A nanobody against a HypC-family hydrogenase chaperone

An arginine projects from a strand of the target, a bacterial HypC/HybG/HupF family hydrogenase formation chaperone, and meets side chains from all three CDR loops of a nanobody binder. Every structure and binding effect described here comes from computation rather than experiment.

Target sequence: MCLAIPGELVSIDASGVMPMGVVRFAGVSRTVCLACTPEARVGDYVVVHAGYAMAVVDAAAAQETLALLGQ

Starting binder sequence: QVQLQESGGGLVQPGGSLRLSCAASGFTLSESYMSWVRQAPGEGREWVSDISSKVGFTFYADSVKGRFTIARDNVKNTLYLLMDSLKSDDTAVYYCARPSGKTSDSGDAYDHWGQGTQVTVSS

Here is the predicted structure of the unmutated complex.
Amino acid sequence: MCLAIPGELVSIDASGVMPMGVVRFAGVSRTVCLACTPEARVGDYVVVHAGYAMAVVDAAAAQETLALLGQ
Amino acid sequence: QVQLQESGGGLVQPGGSLRLSCAASGFTLSESYMSWVRQAPGEGREWVSDISSKVGFTFYADSVKGRFTIARDNVKNTLYLLMDSLKSDDTAVYYCARPSGKTSDSGDAYDHWGQGTQVTVSS
Repeated sequence: MCLAIPGELVSIDASGVMPMGVVRFAGVSRTVCLACTPEARVGDYVVVHAGYAMAVVDAAAAQETLALLGQ
Repeated sequence: QVQLQESGGGLVQPGGSLRLSCAASGFTLSESYMSWVRQAPGEGREWVSDISSKVGFTFYADSVKGRFTIARDNVKNTLYLLMDSLKSDDTAVYYCARPSGKTSDSGDAYDHWGQGTQVTVSS
């Protein structure tokens, strides 16, 4: 399944060359690159593809995406 | 100083129910992503359920979907796991845990754990 799943950004590390974050999906915490979403903040929901956060979404949009993926 | 204290475990028969509690101190539960994780004797840790910060989206492992419910009470700063239709395979020590903020995969996925509460399901 190649569907992008929204996850919650739980930490940010901007100390390296690329801004990195940890994103929590159901039971999994993954490191993602935040270079494409410099506005992302801890507590935001992000859509991840190929190791990058591609968009910051609000809670309502995240809920809709999660409901669609559960179908 | 962050502390998590689980309670509510016990011995139940198959088909029974329990409610686990996790009293949190040193941080605001509703501002953190929170997890329940269990460990059966002689096995590794198994993720059970998550609740996201603020809005509180809930997620469940396939093995517990439809039987367990994660909830939190922001006034009491307490996390709950409501367990219904319990099976012998649910026997484990249950921990509430806070996912870590680390970006390294070499570290623990959780930075804080409770002491655990034993749930035993046997006839």

Numbering runs sequentially along each chain, which makes that arginine R24. At the start it forms a salt bridge with binder D50, hydrogen-bonds to binder S35 and Y110, and rests against binder Y33 and P99. Each candidate is built on the best design so far, the incumbent, and compared with it.

Introduced into the binder, F57R gives a predicted affinity that is improved. In CDR2, the phenylalanine lies against target Y45, A59, A62, Q63 and L66. Arginine keeps only Q63 but hydrogen-bonds to the backbone of target Q71, while CDR3 gains contacts with target M20 and S29. These additions may outweigh the lost packing, and the change is kept.

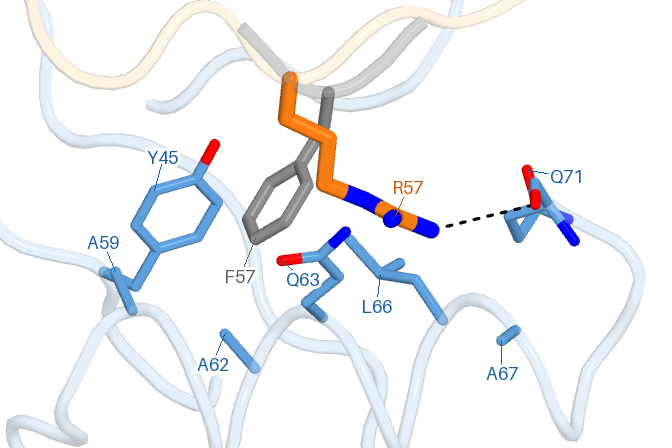
F57R, with the old side chain gray, the new one orange, and target residues including Y45, Q63 and Q71 blue. The close-ups each come from a single predicted structure, whose polar contacts are dashed; the text counts only contacts that most of the models share.

The F59H, K102E mutant looks like a large step backward in the prediction. F59 in CDR2 touches target A26, L66 and Q71, whereas K102 in CDR3 only grazes target V22. The mutant cannot be placed reliably. A polar histidine may suit that greasy patch poorly, though either change could be responsible.

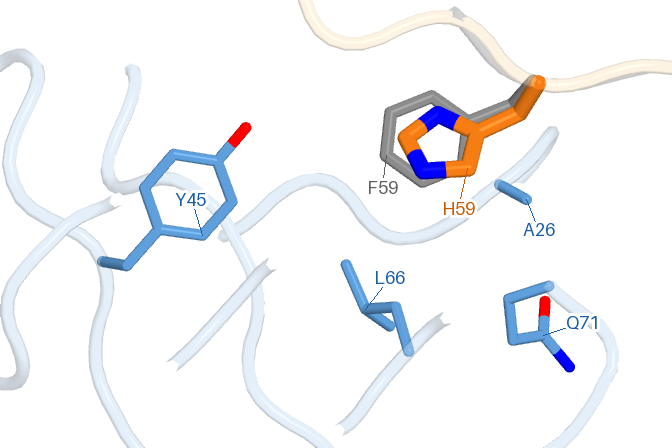
F59H, overlaid on the incumbent's pose, near target A26, L66 and Q71.

The T103E variant is predicted to leave this binder less able to bind the target. This CDR3 threonine sits against target M20, V22 and T31, and its backbone hydrogen-bonds to T31. Glutamate may be too long for the spot, but there is no dependable pose to check.

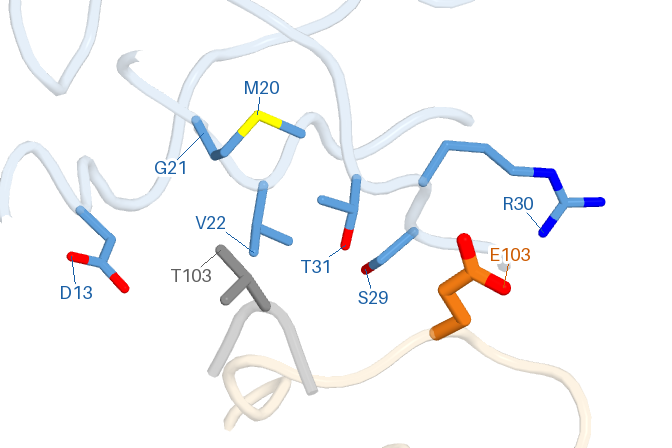
T103E, overlaid on the incumbent's pose, near target M20, V22 and T31.

Next comes D50Y, computed to be far looser than the incumbent. The CDR2 aspartate pairs with target R24 and hydrogen-bonds to the backbone of target G27. Tyrosine removes the charge and adds bulk, which plausibly explains why no convincing complex emerges.

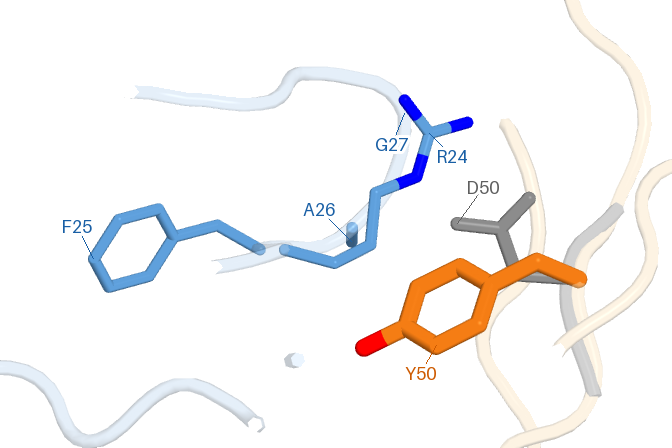
D50Y, overlaid on the incumbent's pose, near target R24 and G27.

P99E with T103W in the binder greatly weakens modelled binding. In CDR3, the proline leans on target R24 and the threonine on target M20, V22 and T31. The new contacts are uncertain, and the cost could come from losing proline's rigidity, fitting in tryptophan, or both.

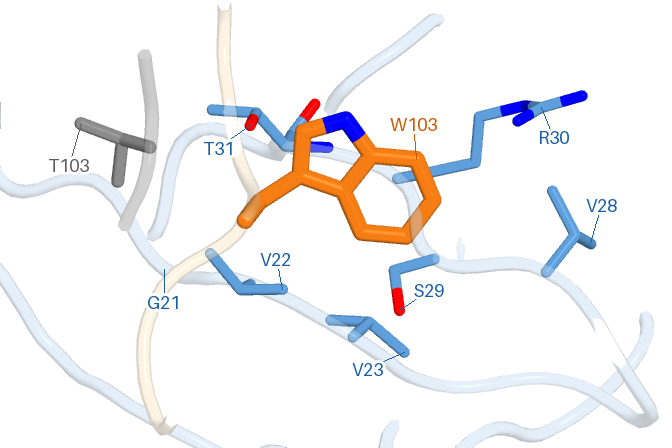
T103W, overlaid on the incumbent's pose, near target V22, R30 and T31.

Introduced alone, P99D gives an expected affinity that is severely compromised. An acid beside target R24 sounds attractive, yet the binder no longer has a trustworthy placement. Proline's packing and its restraint on the loop probably matter more than another charge.

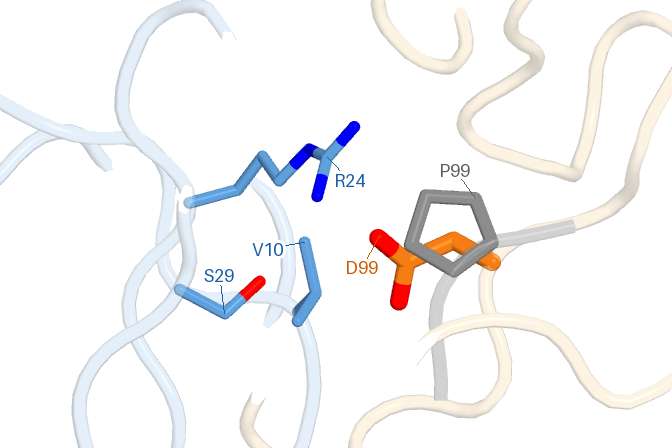
P99D beside target V10, R24 and S29.

The R57L, T103D mutant looks like an improvement in predicted binding. Leucine gives up the bond to target Q71 but touches target Y45 as well as Q63. Aspartate leaves target M20 and V22, settles against target R30, and hydrogen-bonds to the side chain and backbone of target T31. Binder S104 also replaces G107 as the backbone partner of target S29. A short acid may fit where glutamate does not, but the credit belongs to the pair, and both changes carry forward.

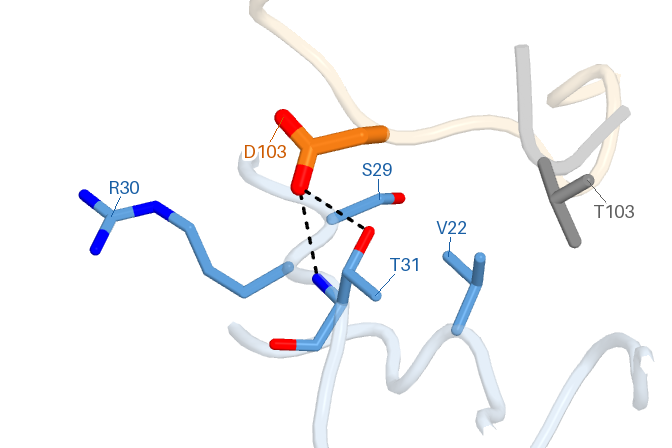
T103D near target S29, R30 and T31, with the previous binder overlaid on the new pose.

The S35G variant is expected to be less able to bind the target. Glycine removes the CDR1 hydroxyl that hydrogen-bonds to target R24. Binder Y33 gains a contact with target V10, apparently too little to compensate.

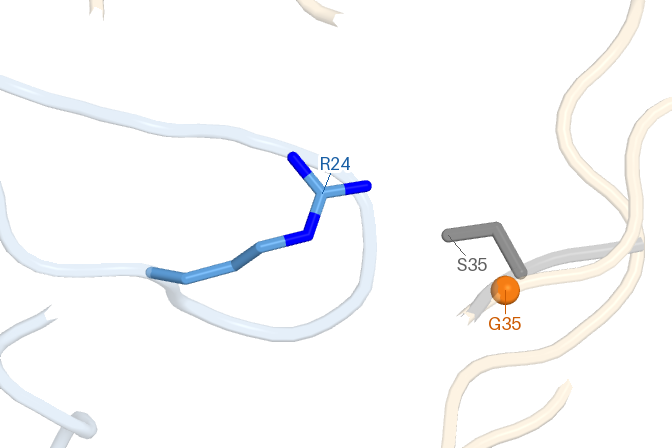
S35G beside target R24.

Consider D50Y with F59I, predicted to be far looser than the incumbent. These changes remove the acid facing target R24 and the ring covering target A26 and L66, and no credible pose results. D50Y fares very badly alone, so this says little about isoleucine.

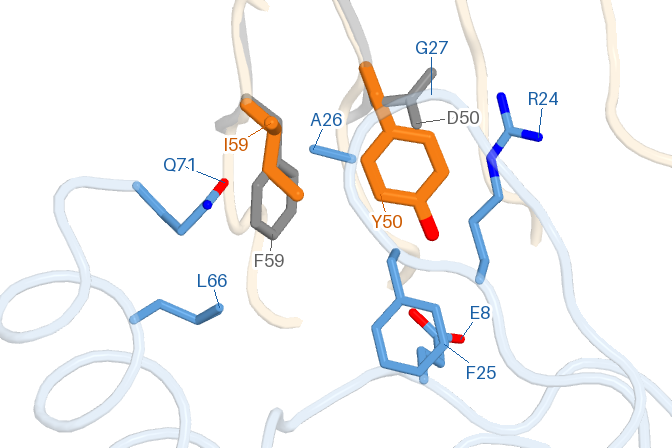
D50Y and F59I, overlaid on the incumbent's pose, near target R24, A26 and L66.

S104R in the binder weakens computed binding. This CDR3 position keeps its backbone pairing with target S29 and gains contact with target V28, but loses its other hydrogen bond to S29. It also brings a positive charge close to target R30, so repulsion is a likely contributor.

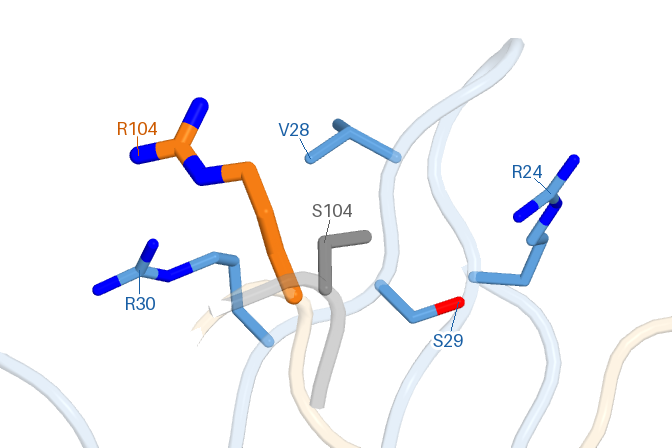
S104R beside target V28, S29 and R30.

Introduced together, Y33L and Y110F give a predicted affinity that is roughly conserved. Leucine in CDR1 touches target E8 and R24, as tyrosine does. In CDR3, phenylalanine loses the hydrogen bond to R24, and P99 also slips out of contact with it. The contacts do not explain why this costs so little. The incumbent stays.

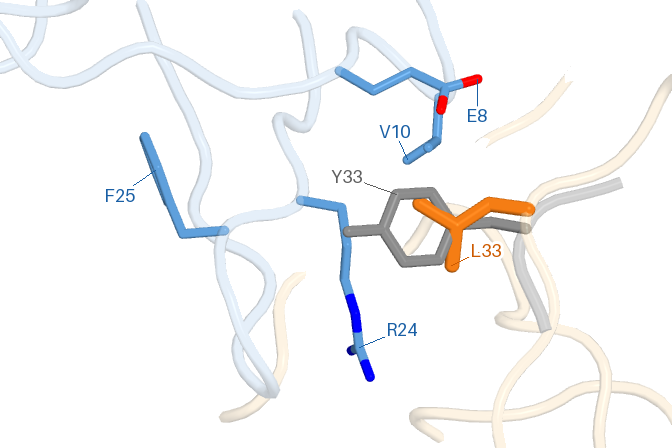
Y33L beside target E8, V10 and R24.

Frankly, the F59E, D103Q mutant looks like a major step backward in the model. Glutamate puts a charge where the ring meets nonpolar target A26 and L66, while glutamine replaces the acid beside target R30 and T31. Either could hurt, and the binder's placement is unresolved.

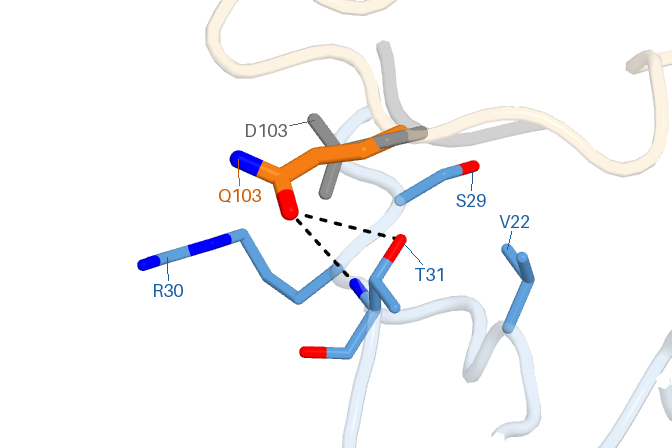
D103Q beside target S29, R30 and T31.

The L57K, F59I variant is predicted to leave the binder much less able to bind. The leucine contacts target Y45 and Q63, and the phenylalanine target A26 and L66, but their replacements cannot be located with confidence. Since position 57 accepts arginine earlier in the series, suspicion leans toward isoleucine, without proof.

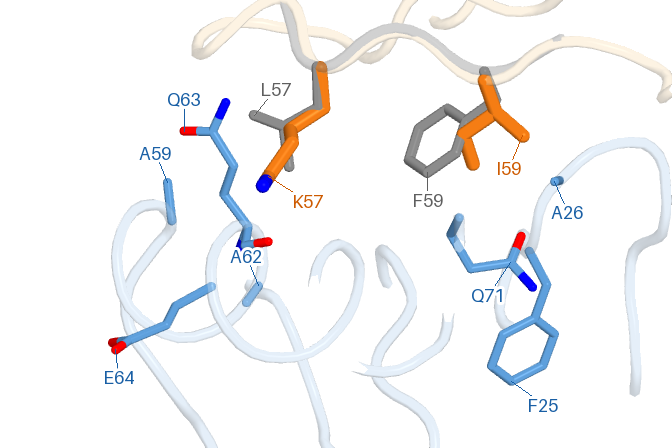
L57K and F59I, overlaid on the incumbent's pose, near target A26, A62 and Q63.

Now take S100G with S106G, modelled as far tighter than the incumbent. Neither CDR3 serine has a lasting target contact. Afterward G100 merely brushes target V10, S11 and V22, and G106 still has no steady partner. The whole pose shifts, however: binder Y33 gains packing with target V10, binder Y110 with target R24, and binder V55 moves from target A59 to Q63, while binder S52 and L57 release target Y45. Glycine may allow a loop shape that seats the binder better. Both changes are kept, their separate shares unknown.

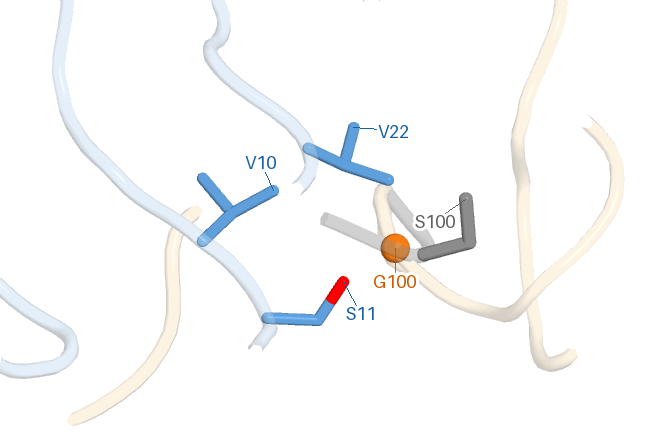
S100G near target V10, S11 and V22, with the previous binder overlaid on the new pose.

Y33G with G100A in the binder sharply weakens predicted binding. Glycine abandons the tyrosine's contacts with target E8, V10 and R24, and alanine makes no lasting contact. The pose shifts again, and the earlier contacts with target Y45 and A59 return. The missing ring, the added methyl group, or both may undo the better seating.

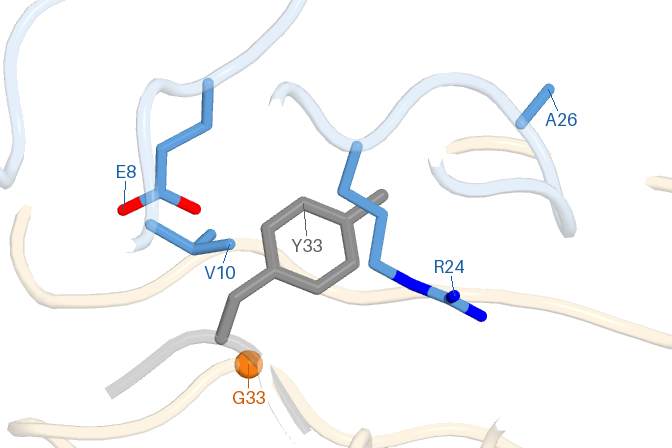
Y33G beside target E8, V10 and R24.

Introduced into the binder, F59L gives a computed affinity that is reduced. Leucine still touches target A26 but no longer reaches target L66. New contacts from binder L57 to target A67 and binder K65 to target G70 apparently fall short of replacing it, suggesting that position 59 needs reach as well as hydrophobicity.

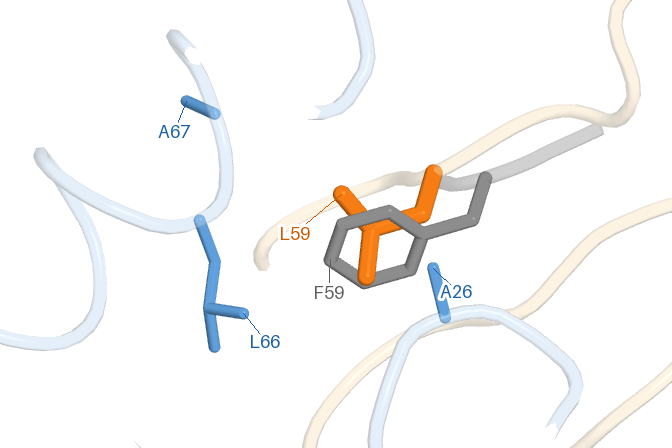
F59L beside target A26, L66 and A67.

The best design overall is the candidate that adds the two CDR3 glycines, and it differs from the start by F57L, S100G, T103D and S106G. Its predicted binding is far better than the starting design's, with moderate confidence in the modelled interface.

Final binder sequence: QVQLQESGGGLVQPGGSLRLSCAASGFTLSESYMSWVRQAPGEGREWVSDISSKVGLTFYADSVKGRFTIARDNVKNTLYLLMDSLKSDDTAVYYCARPGGKDSDGGDAYDHWGQGTQVTVSS

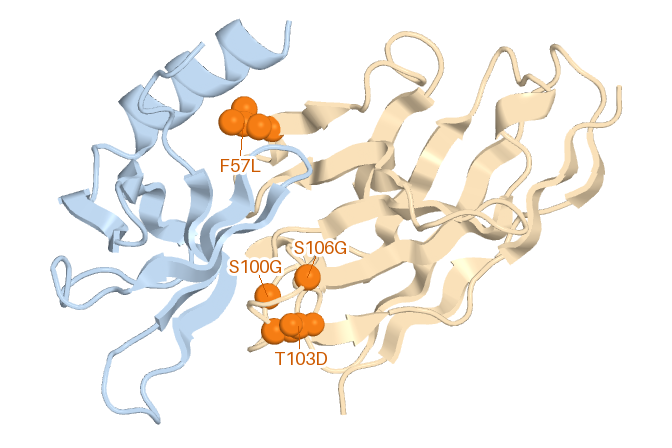
The final complex, with the target pale blue, the binder pale orange and the side chains that differ from the start as orange spheres.

The predictions favor a binder that surrounds target R24, with aspartate at 50, serine's hydroxyl at 35, proline at 99 and a substantial packing side chain at 33. Leucine at 33 and phenylalanine at 110 are tolerated together. Binder F59 spans target A26 and L66, and every candidate replacing it fares worse, while the untested framework residue W47 covers target A26 and G27.

They also favor leucine at binder 57, against target Q63 and L66, together with aspartate at 103, although that aspartate is not among the final pose's main contacts. Paired glycines at 100 and 106 seem to help through loop shape. In the binder, the predictions argue against tyrosine at 50, an acid at 99, long or bulky side chains at 103, and a positive charge at 104 beside target R30.